Designing a small binder for Essential recombination function protein

The site on Essential recombination function protein poses a mixed chemical problem. An exposed strand offers backbone hydrogen bonds, while a neighboring helix sets greasy side chains beside acidic ones. A binder, here a 72-residue miniprotein, must accommodate both. All structures and binding outcomes below are computed predictions, with no experimental measurements behind them.

Target: MPQFNLQDYETVADRLKRALKDHPDLRIVTHNITQQHDRAISTWVVYTEVFLNAQDQANKCPKATGLAFEVDGVGMAQKTSALETCETSSIGRALANMGYFGDKKASREEMSKTLKPATPKNYQAALENINDLEGLRALYLEAKQAKQSNELLDKIRAKADGLTGNTGKD

Starting binder: MKRIELYIEGVLVRVEPDLAGVPSPSRLGLRRAYDLHERYPGSRVVARVYDVDENGELRRPTREHVFEPLDQ

Modelled complex:
Amino acid sequence: MPQFNLQDYETVADRLKRALKDHPDLRIVTHNITQQHDRAISTWVVYTEVFLNAQDQANKCPKATGLAFEVDGVGMAQKTSALETCETSSIGRALANMGYFGDKKASREEMSKTLKPATPKNYQAALENINDLEGLRALYLEAKQAKQSNELLDKIRAKADGLTGNTGKD
Amino acid sequence: MKRIELYIEGVLVRVEPDLAGVPSPSRLGLRRAYDLHERYPGSRVVARVYDVDENGELRRPTREHVFEPLDQ
């Protein structure tokens, strides 16, 4: 796997500083467009519009836009941290799309996501494709150790219960 | 100096008191919009963060945090 150095990647704050130097009346509007189905999978979705000045903002004419999503971390405090991270990523993408990026288009914050060891395995697809009790029990333990949602764990348990004939439970 | 205004469906409902010593007014604005939207999830909620000069005049909004209605 190729190695990279996070110090080679410009922060979103650095991009913003340069953009404000060029456009002192810059306006940043972030839209939390997260819907119930996104929250059901612990995900935030944020859309950013960047306007060069007040007149462009009033006319709804953004210079650039950016879209990002972010999954909650572990624990209750991690929900707002994930939302903040999602917003930052969305802003960084909008600024990059109007030309504010360093030697690399990805921001330091975006590259930091690639270093997270718990990049989600597609547990929903695995659940759909495993139809034996031993496989479902192994999936349950793996998902529990990876701290997946209780909703996912309950779905795995329910499928396993169906295979054992334990389906009359209310 | 910063000023944070909170809106529900375009109507100003709150100005944050006492921003002295707040390390990140923009993050506070996001948090306040989040908290308000949790109470009114079917409404559009906006936090606007302004720079305020030493004469008390609003310079420009530096950030807006918009929470869209949850109606789907």
């Amino acid at each position: 796997m190729p190695q990279f150095n996070l110090q080679d990647y410009e922060t979103v704050a650095d991009r913003l500083k340069r953009a404000l130097k060029d456009h002192p009346d810059l306006r940043i509007v972030t839209h939390n467009i997260t819907q119930q189905h996104d929250r059901a999978i612990s995900t935030w979705v944020v859309y950013t519009e960047v306007f060069l000045n007040a007149q462009d903002q009033a006319n709804k004419c953004p210079k650039a836009t950016g879209l990002a999503f972010e999954v909650d971390g572990v624990g209750m405090a991690q929900k707002t941290s994930a939302l903040e991270t999602c917003e930052t990523s969305s802003i960084g993408r909008a600024l990059a799309n109007m030309g504010y990026f360093g030697d690399k288009k990805a921001s330091r914050e975006e590259m930091s996501k690639t270093l997270k060891p718990a990049t989600p395995k597609n547990y929903q697809a695995a659940l759909e494709n495993i139809n034996d009790l031993e496989g479902l029990r192994a999936l349950y333990l793996e998902a529990k150790q990876a701290k997946q949602s209780n909703e996912l764990l309950d779905k795995i348990r329910a499928k396993a219960d169906g295979l054992t004939g334990n389906t009359g439970k209310d | 100096m910063k000023r944070i205004e909170l809106y529900i469906e375009g109507v100003l409902v709150r100005v944050e008191p006492d921003l002295a010593g707040v390390p990140s007014p923009s993050r506070l604005g996001l948090r306040r919009a989040y908290d308000l939207h949790e109470r009114y999830p079917g409404s559009r909620v906006v936090a606007r963060v302004y720079d305020v000069d030493e004469n008390g005049e609003l310079r420009r909004p530096t950030r807006e945090h918009v929470f869209e209605p949850l109606d789907q």

In the starting design, our first running best, the binder's fourth strand pairs with the target's strand. Its R63 touches target I28 and I91 and forms a salt bridge with E87, while its F67 rests against target N32 and L83. How would you describe the impact of R63S and F67Y on binding?

Prediction: Strongly negative, most likely. No reliable bound arrangement emerges. Serine lacks arginine's reach and charge, and tyrosine adds a hydroxyl near a leucine, so either could be responsible.

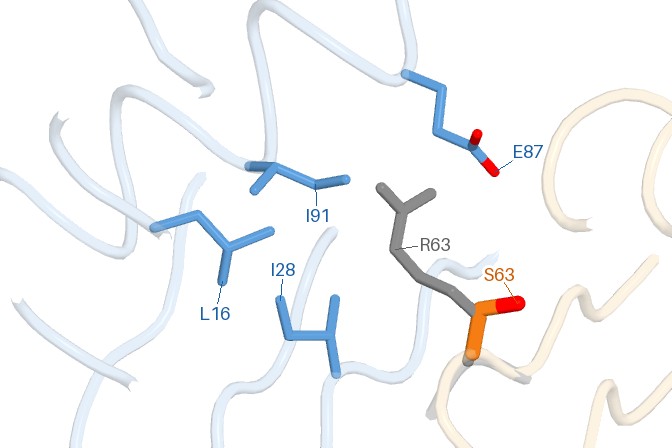
R63S on the earlier design's pose near target I28, E87 and I91, with the old side chain gray, the new one orange and target residues blue. Throughout, dashed lines are the polar contacts of just the one model drawn; only those that persist from model to model count as bonds in the text.

In the binder's tail, E68 hydrogen-bonds to target H31, pairs backbones with N32 and touches I33; binder L70 touches target Q35. True or false: with E68L and L70M, predicted binding falls below the running best.

Prediction: False; it binds better now, and both substitutions are kept. L68 gives up the H31 bond but retains the other contacts, while M70 spreads across target T34, Q35 and Q36. A greasier neighbor for I33 or methionine's longer reach may explain the gain.

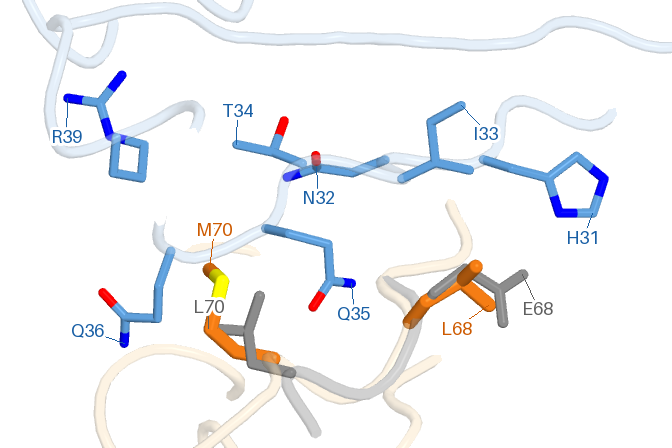
E68L and L70M beside target H31 through Q36.

Binder E5, on the first strand, has no lasting target contact. Tail residue D71 touches target Q36 and makes a backbone hydrogen bond to Q35. Evaluate the effect of E5Q and D71L on affinity.

Prediction: Affinity increases, and both carry forward. Q5 still makes no lasting contact, L71 only grazes target Q35 and Q36, and binder P61 now meets target R27. Two negative charges are gone, but the contacts offer no clear explanation.

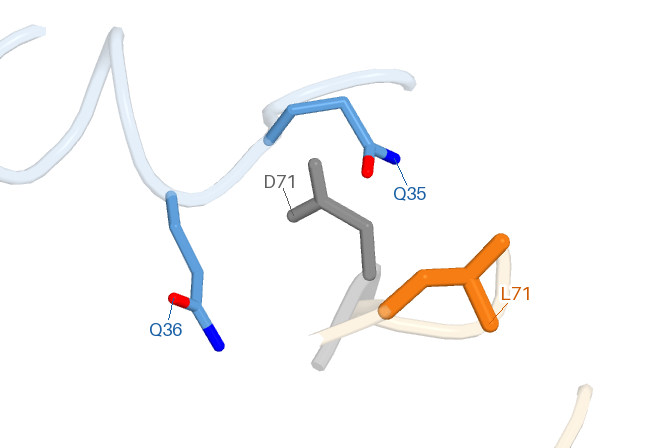
D71L beside target Q35 and Q36.

Binder E64, on the pairing strand, shares backbone hydrogen bonds with target I28 and T30, touches V29 and hydrogen-bonds to Q57. Binder M70 covers target T34 through Q36. How would E64A and M70S affect binding?

Prediction: Very negatively, most likely, with no dependable pose. Both side chains shrink, plausibly removing support at two points along the interface.

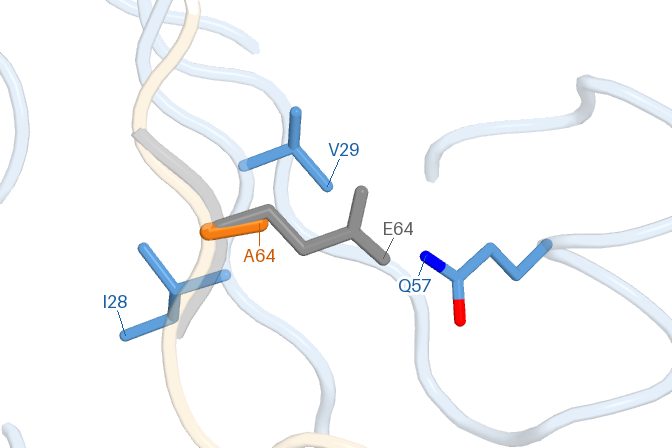
E64A on the earlier pose near target I28, V29 and Q57.

Y34, on the binder's first helix, lies against target W44, T80 and L83; binder T62, on the pairing strand, grazes target I28. True or false: Y34N and T62V weaken predicted binding.

Prediction: False; it binds about as well, and the running best stands. N34 touches only L83, and V62 still grazes I28. Binder R31 gains a salt bridge with target E84, and binder M70 reaches target R39, perhaps compensating for the lost ring.

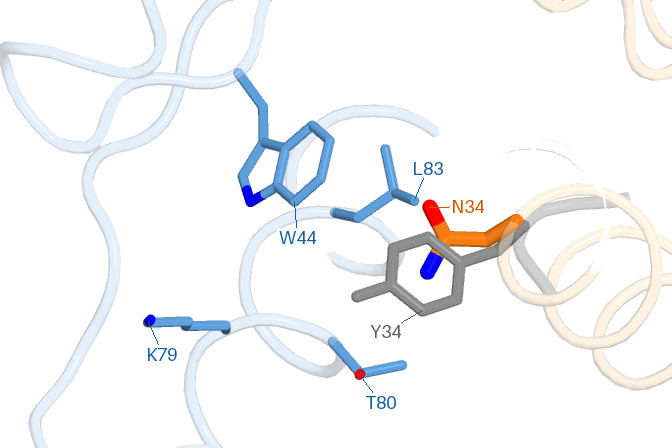
Y34N near target W44, T80 and L83.

Binder V11, on the second strand, has no lasting target contact, and Y34 still meets target W44, T80 and L83. Evaluate the effect of V11E and Y34N on affinity.

Prediction: No discernible effect, so neither is kept. E11 gains no steady partner, and N34 again touches just L83. Binder R31 trades its hydrogen bond to target T80 for a salt bridge with E84. The tyrosine appears replaceable.

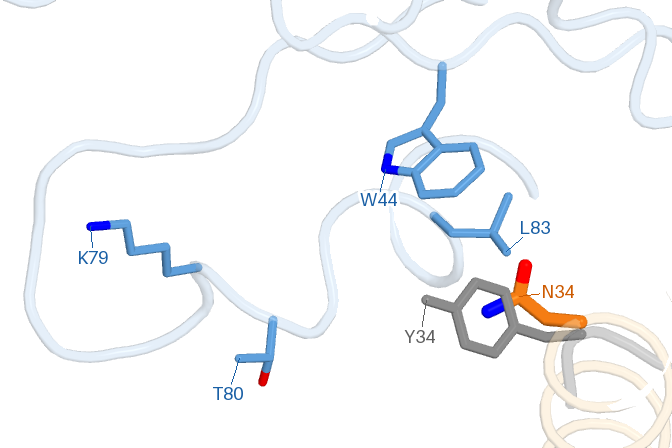
Y34N beside target W44, K79, T80 and L83.

On the binder's first helix, L30 nestles against target L83, E84 and E87, while M70 in the tail spans target T34 through Q36. How would you describe the impact of L30F and M70L on binding?

Prediction: Sharply negative, most likely. F30 keeps the same neighbors, but L70 reaches only Q35. Binder R27 loses contact with target E84, and binder R63 loses its salt bridge with target E87. The larger ring may disturb this acidic patch, though the tail's losses could also matter.

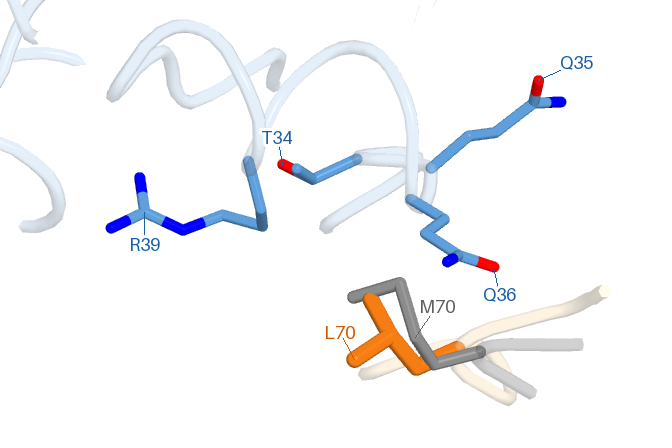
M70L beside target T34, Q35, Q36 and R39.

R31, on that binder helix, touches and hydrogen-bonds to target T80; binder F67 meets target N32 and L83. True or false: with R31S and F67Y, predicted binding no longer matches the running best.

Prediction: True, it binds much less well. Y67 keeps its neighbors, but S31 has no lasting contact, binder Y34 loses target T80 and L83, and binder R60 approaches the like-charged target R27. The helix may have loosened, although the added hydroxyl remains a suspect.

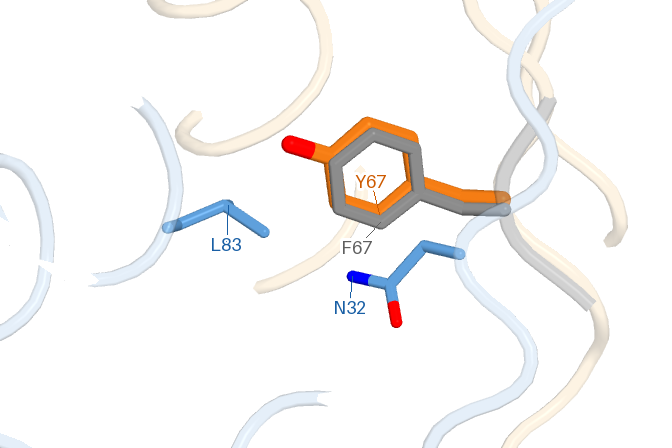
F67Y beside target N32 and L83.

Binder L30 touches target L83, E84 and E87, and binder R63 touches target I28 and pairs with E87. Evaluate the effect of L30F and R63H on affinity.

Prediction: Affinity decreases greatly. F30 retains its contacts, and H63 retains I28 without the salt bridge. Elsewhere, contacts with target T80 disappear, while binder R31 gains a bridge to target E84. Both designs containing F30 lose the E87 bridge, which may be part of the cost.

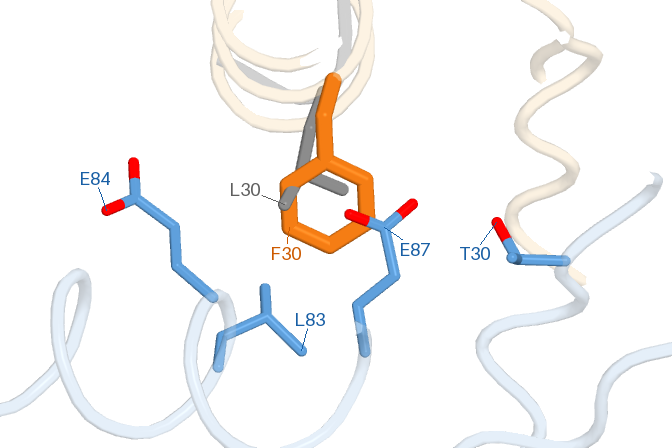
L30F near target L83, E84 and E87.

On the binder's pairing strand, R63 meets target I28 and E87, and F67 meets target N32 and L83. What impact would R63M and F67L have on binding?

Prediction: A large negative one, most likely. M63 touches I28 and I91 but cannot form a salt bridge, and L67 loses L83. New bridges from binder R31 and R60 to target E84 and D25, respectively, apparently cannot make up for the missing charge, the missing ring, or both.

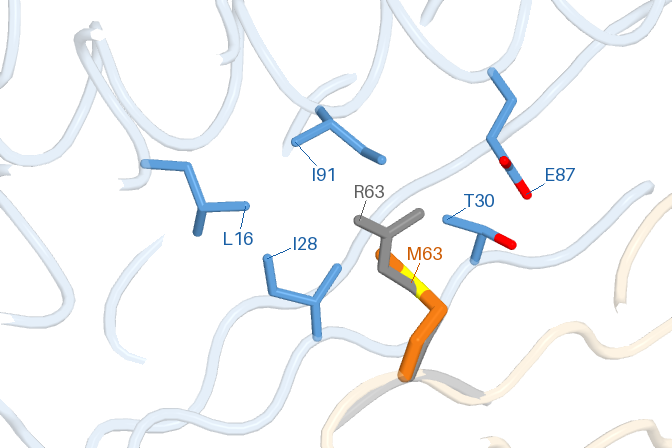
R63M near target I28, E87 and I91.

Binder Y34 covers target W44, T80 and L83, while binder R63 touches target I28 and bridges to E87. True or false: Y34I and R63K reduce predicted binding.

Prediction: True, it binds far less well. K63 keeps both partners and adds target T30, I34 touches only L83, and binder L30 loses L83. Evidently the bridge alone is insufficient. Since asparagine was tolerated at 34, arginine's particular shape may matter, or branched isoleucine may unsettle the helix.

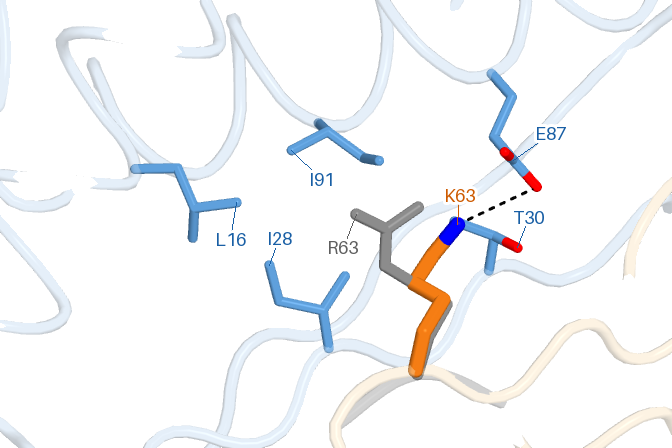
R63K near target I28, T30 and E87.

Binder E64 lies along target I28 through T30 and hydrogen-bonds to Q57; tail residue P69 makes a backbone hydrogen bond to target Q35. Evaluate the effect of E64K and P69D on affinity.

Prediction: Affinity decreases steeply, and no convincing complex forms. Lysine may be a poor substitute beside Q57, or losing proline may leave the tail too flexible.

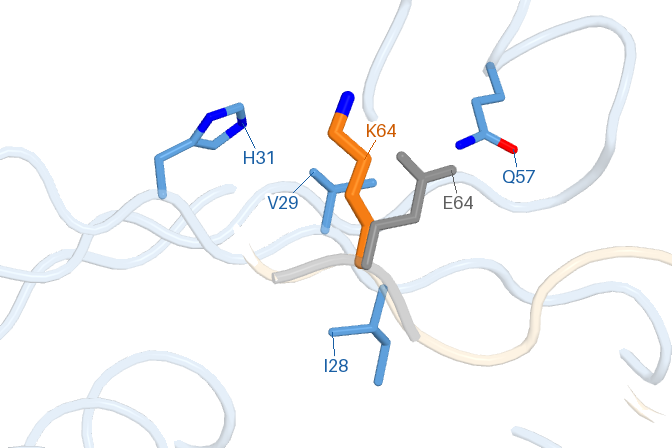
E64K on the earlier pose near target V29, H31 and Q57.

Binder L68 pairs backbones with target N32 and touches I33, and binder M70 spans target T34 through Q36. How would you describe the impact of L68P and M70L on binding?

Prediction: Strongly negative, most likely, with no trustworthy pose. Proline lacks a backbone NH and could interrupt the pairing with N32, though methionine's loss may contribute.

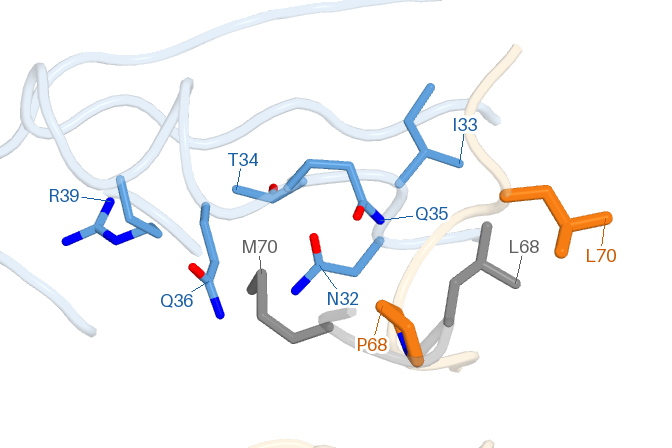
L68P and M70L on the earlier pose beside target N32 through Q36.

H65, on the binder's pairing strand, hydrogen-bonds to target E87; binder L68 meets target N32 and I33. True or false: H65Y and L68F lower predicted affinity.

Prediction: True, by a wide margin. The binder finds no reliable placement. Either larger ring might crowd the paired backbones.

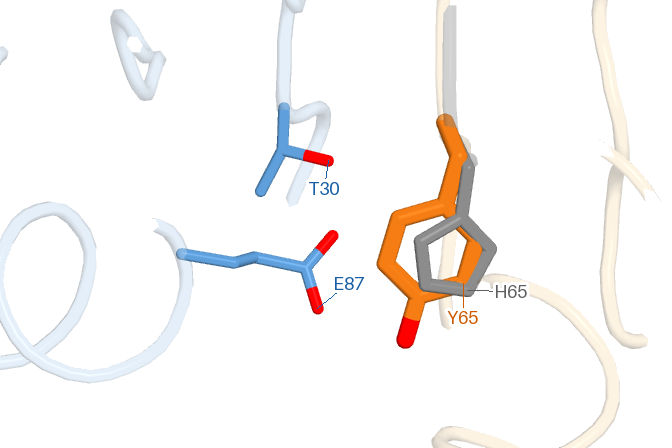
H65Y on the earlier pose near target T30 and E87.

Binder R63 meets target I28 and E87, while binder V66 pairs backbones with target T30 and N32 and touches H31. Evaluate the effect of R63W and V66Q on affinity.

Prediction: Affinity decreases markedly, leaving the pose uncertain. Tryptophan brings bulk without charge, and glutamine favors strands less than valine does; either could undermine the pairing.

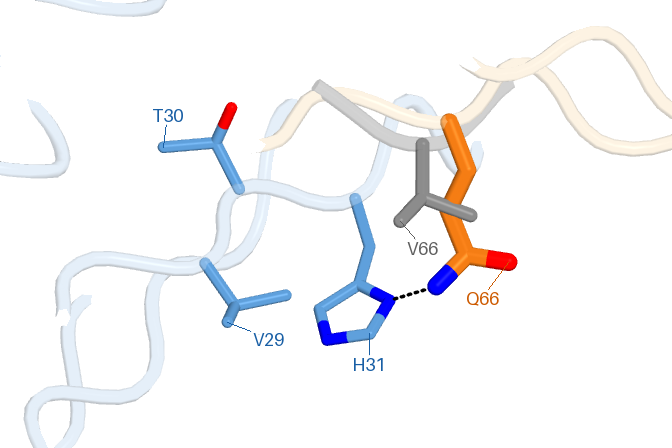
V66Q beside target V29, T30 and H31.

Binder loop residue R60 hydrogen-bonds to the backbone of target P24 and L26 and touches D25 and R27. Binder R63 bridges to target E87. How would R60P and R63E affect binding?

Prediction: Very negatively, most likely, with no credible bound structure. Proline cannot donate those hydrogen bonds, and glutamate would probably repel E87.

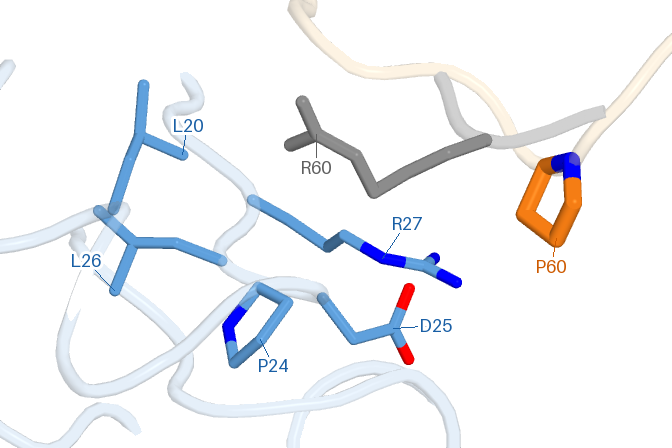
R60P on the earlier pose near target P24 through R27.

The overall best carries E5Q, E68L, L70M and D71L. Its modelled interface is confident, and it is predicted to bind far better than the start.

Final binder: MKRIQLYIEGVLVRVEPDLAGVPSPSRLGLRRAYDLHERYPGSRVVARVYDVDENGELRRPTREHVFLPMLQ

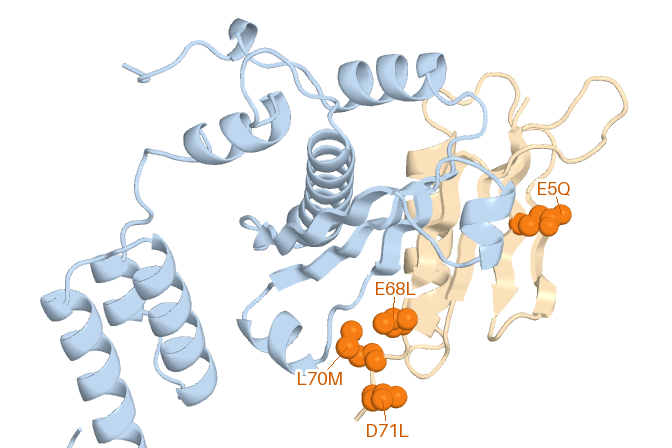
The final complex, with the target pale blue, the binder pale orange and side chains changed from the start as orange spheres.

The predictions favor a binder that pairs backbones with target I28, T30 and N32, using E64, V66 and L68, and continues into a hydrophobic tail with flexible M70 over target T34 through Q36. They favor arginine at binder 63 and histidine at 65 facing target E87, phenylalanine at 67 and leucine at 30 against target L83, and arginines at 31 and 60 for target T80 and the P24–L26 loop. Binder position 34 tolerates asparagine as well as tyrosine.

They disfavor replacing binder R63, even with lysine, putting proline at 68, enlarging 30, 65 or 68, and shortening 64 or 70. Because substitutions always come in pairs, each of these preferences remains an inference.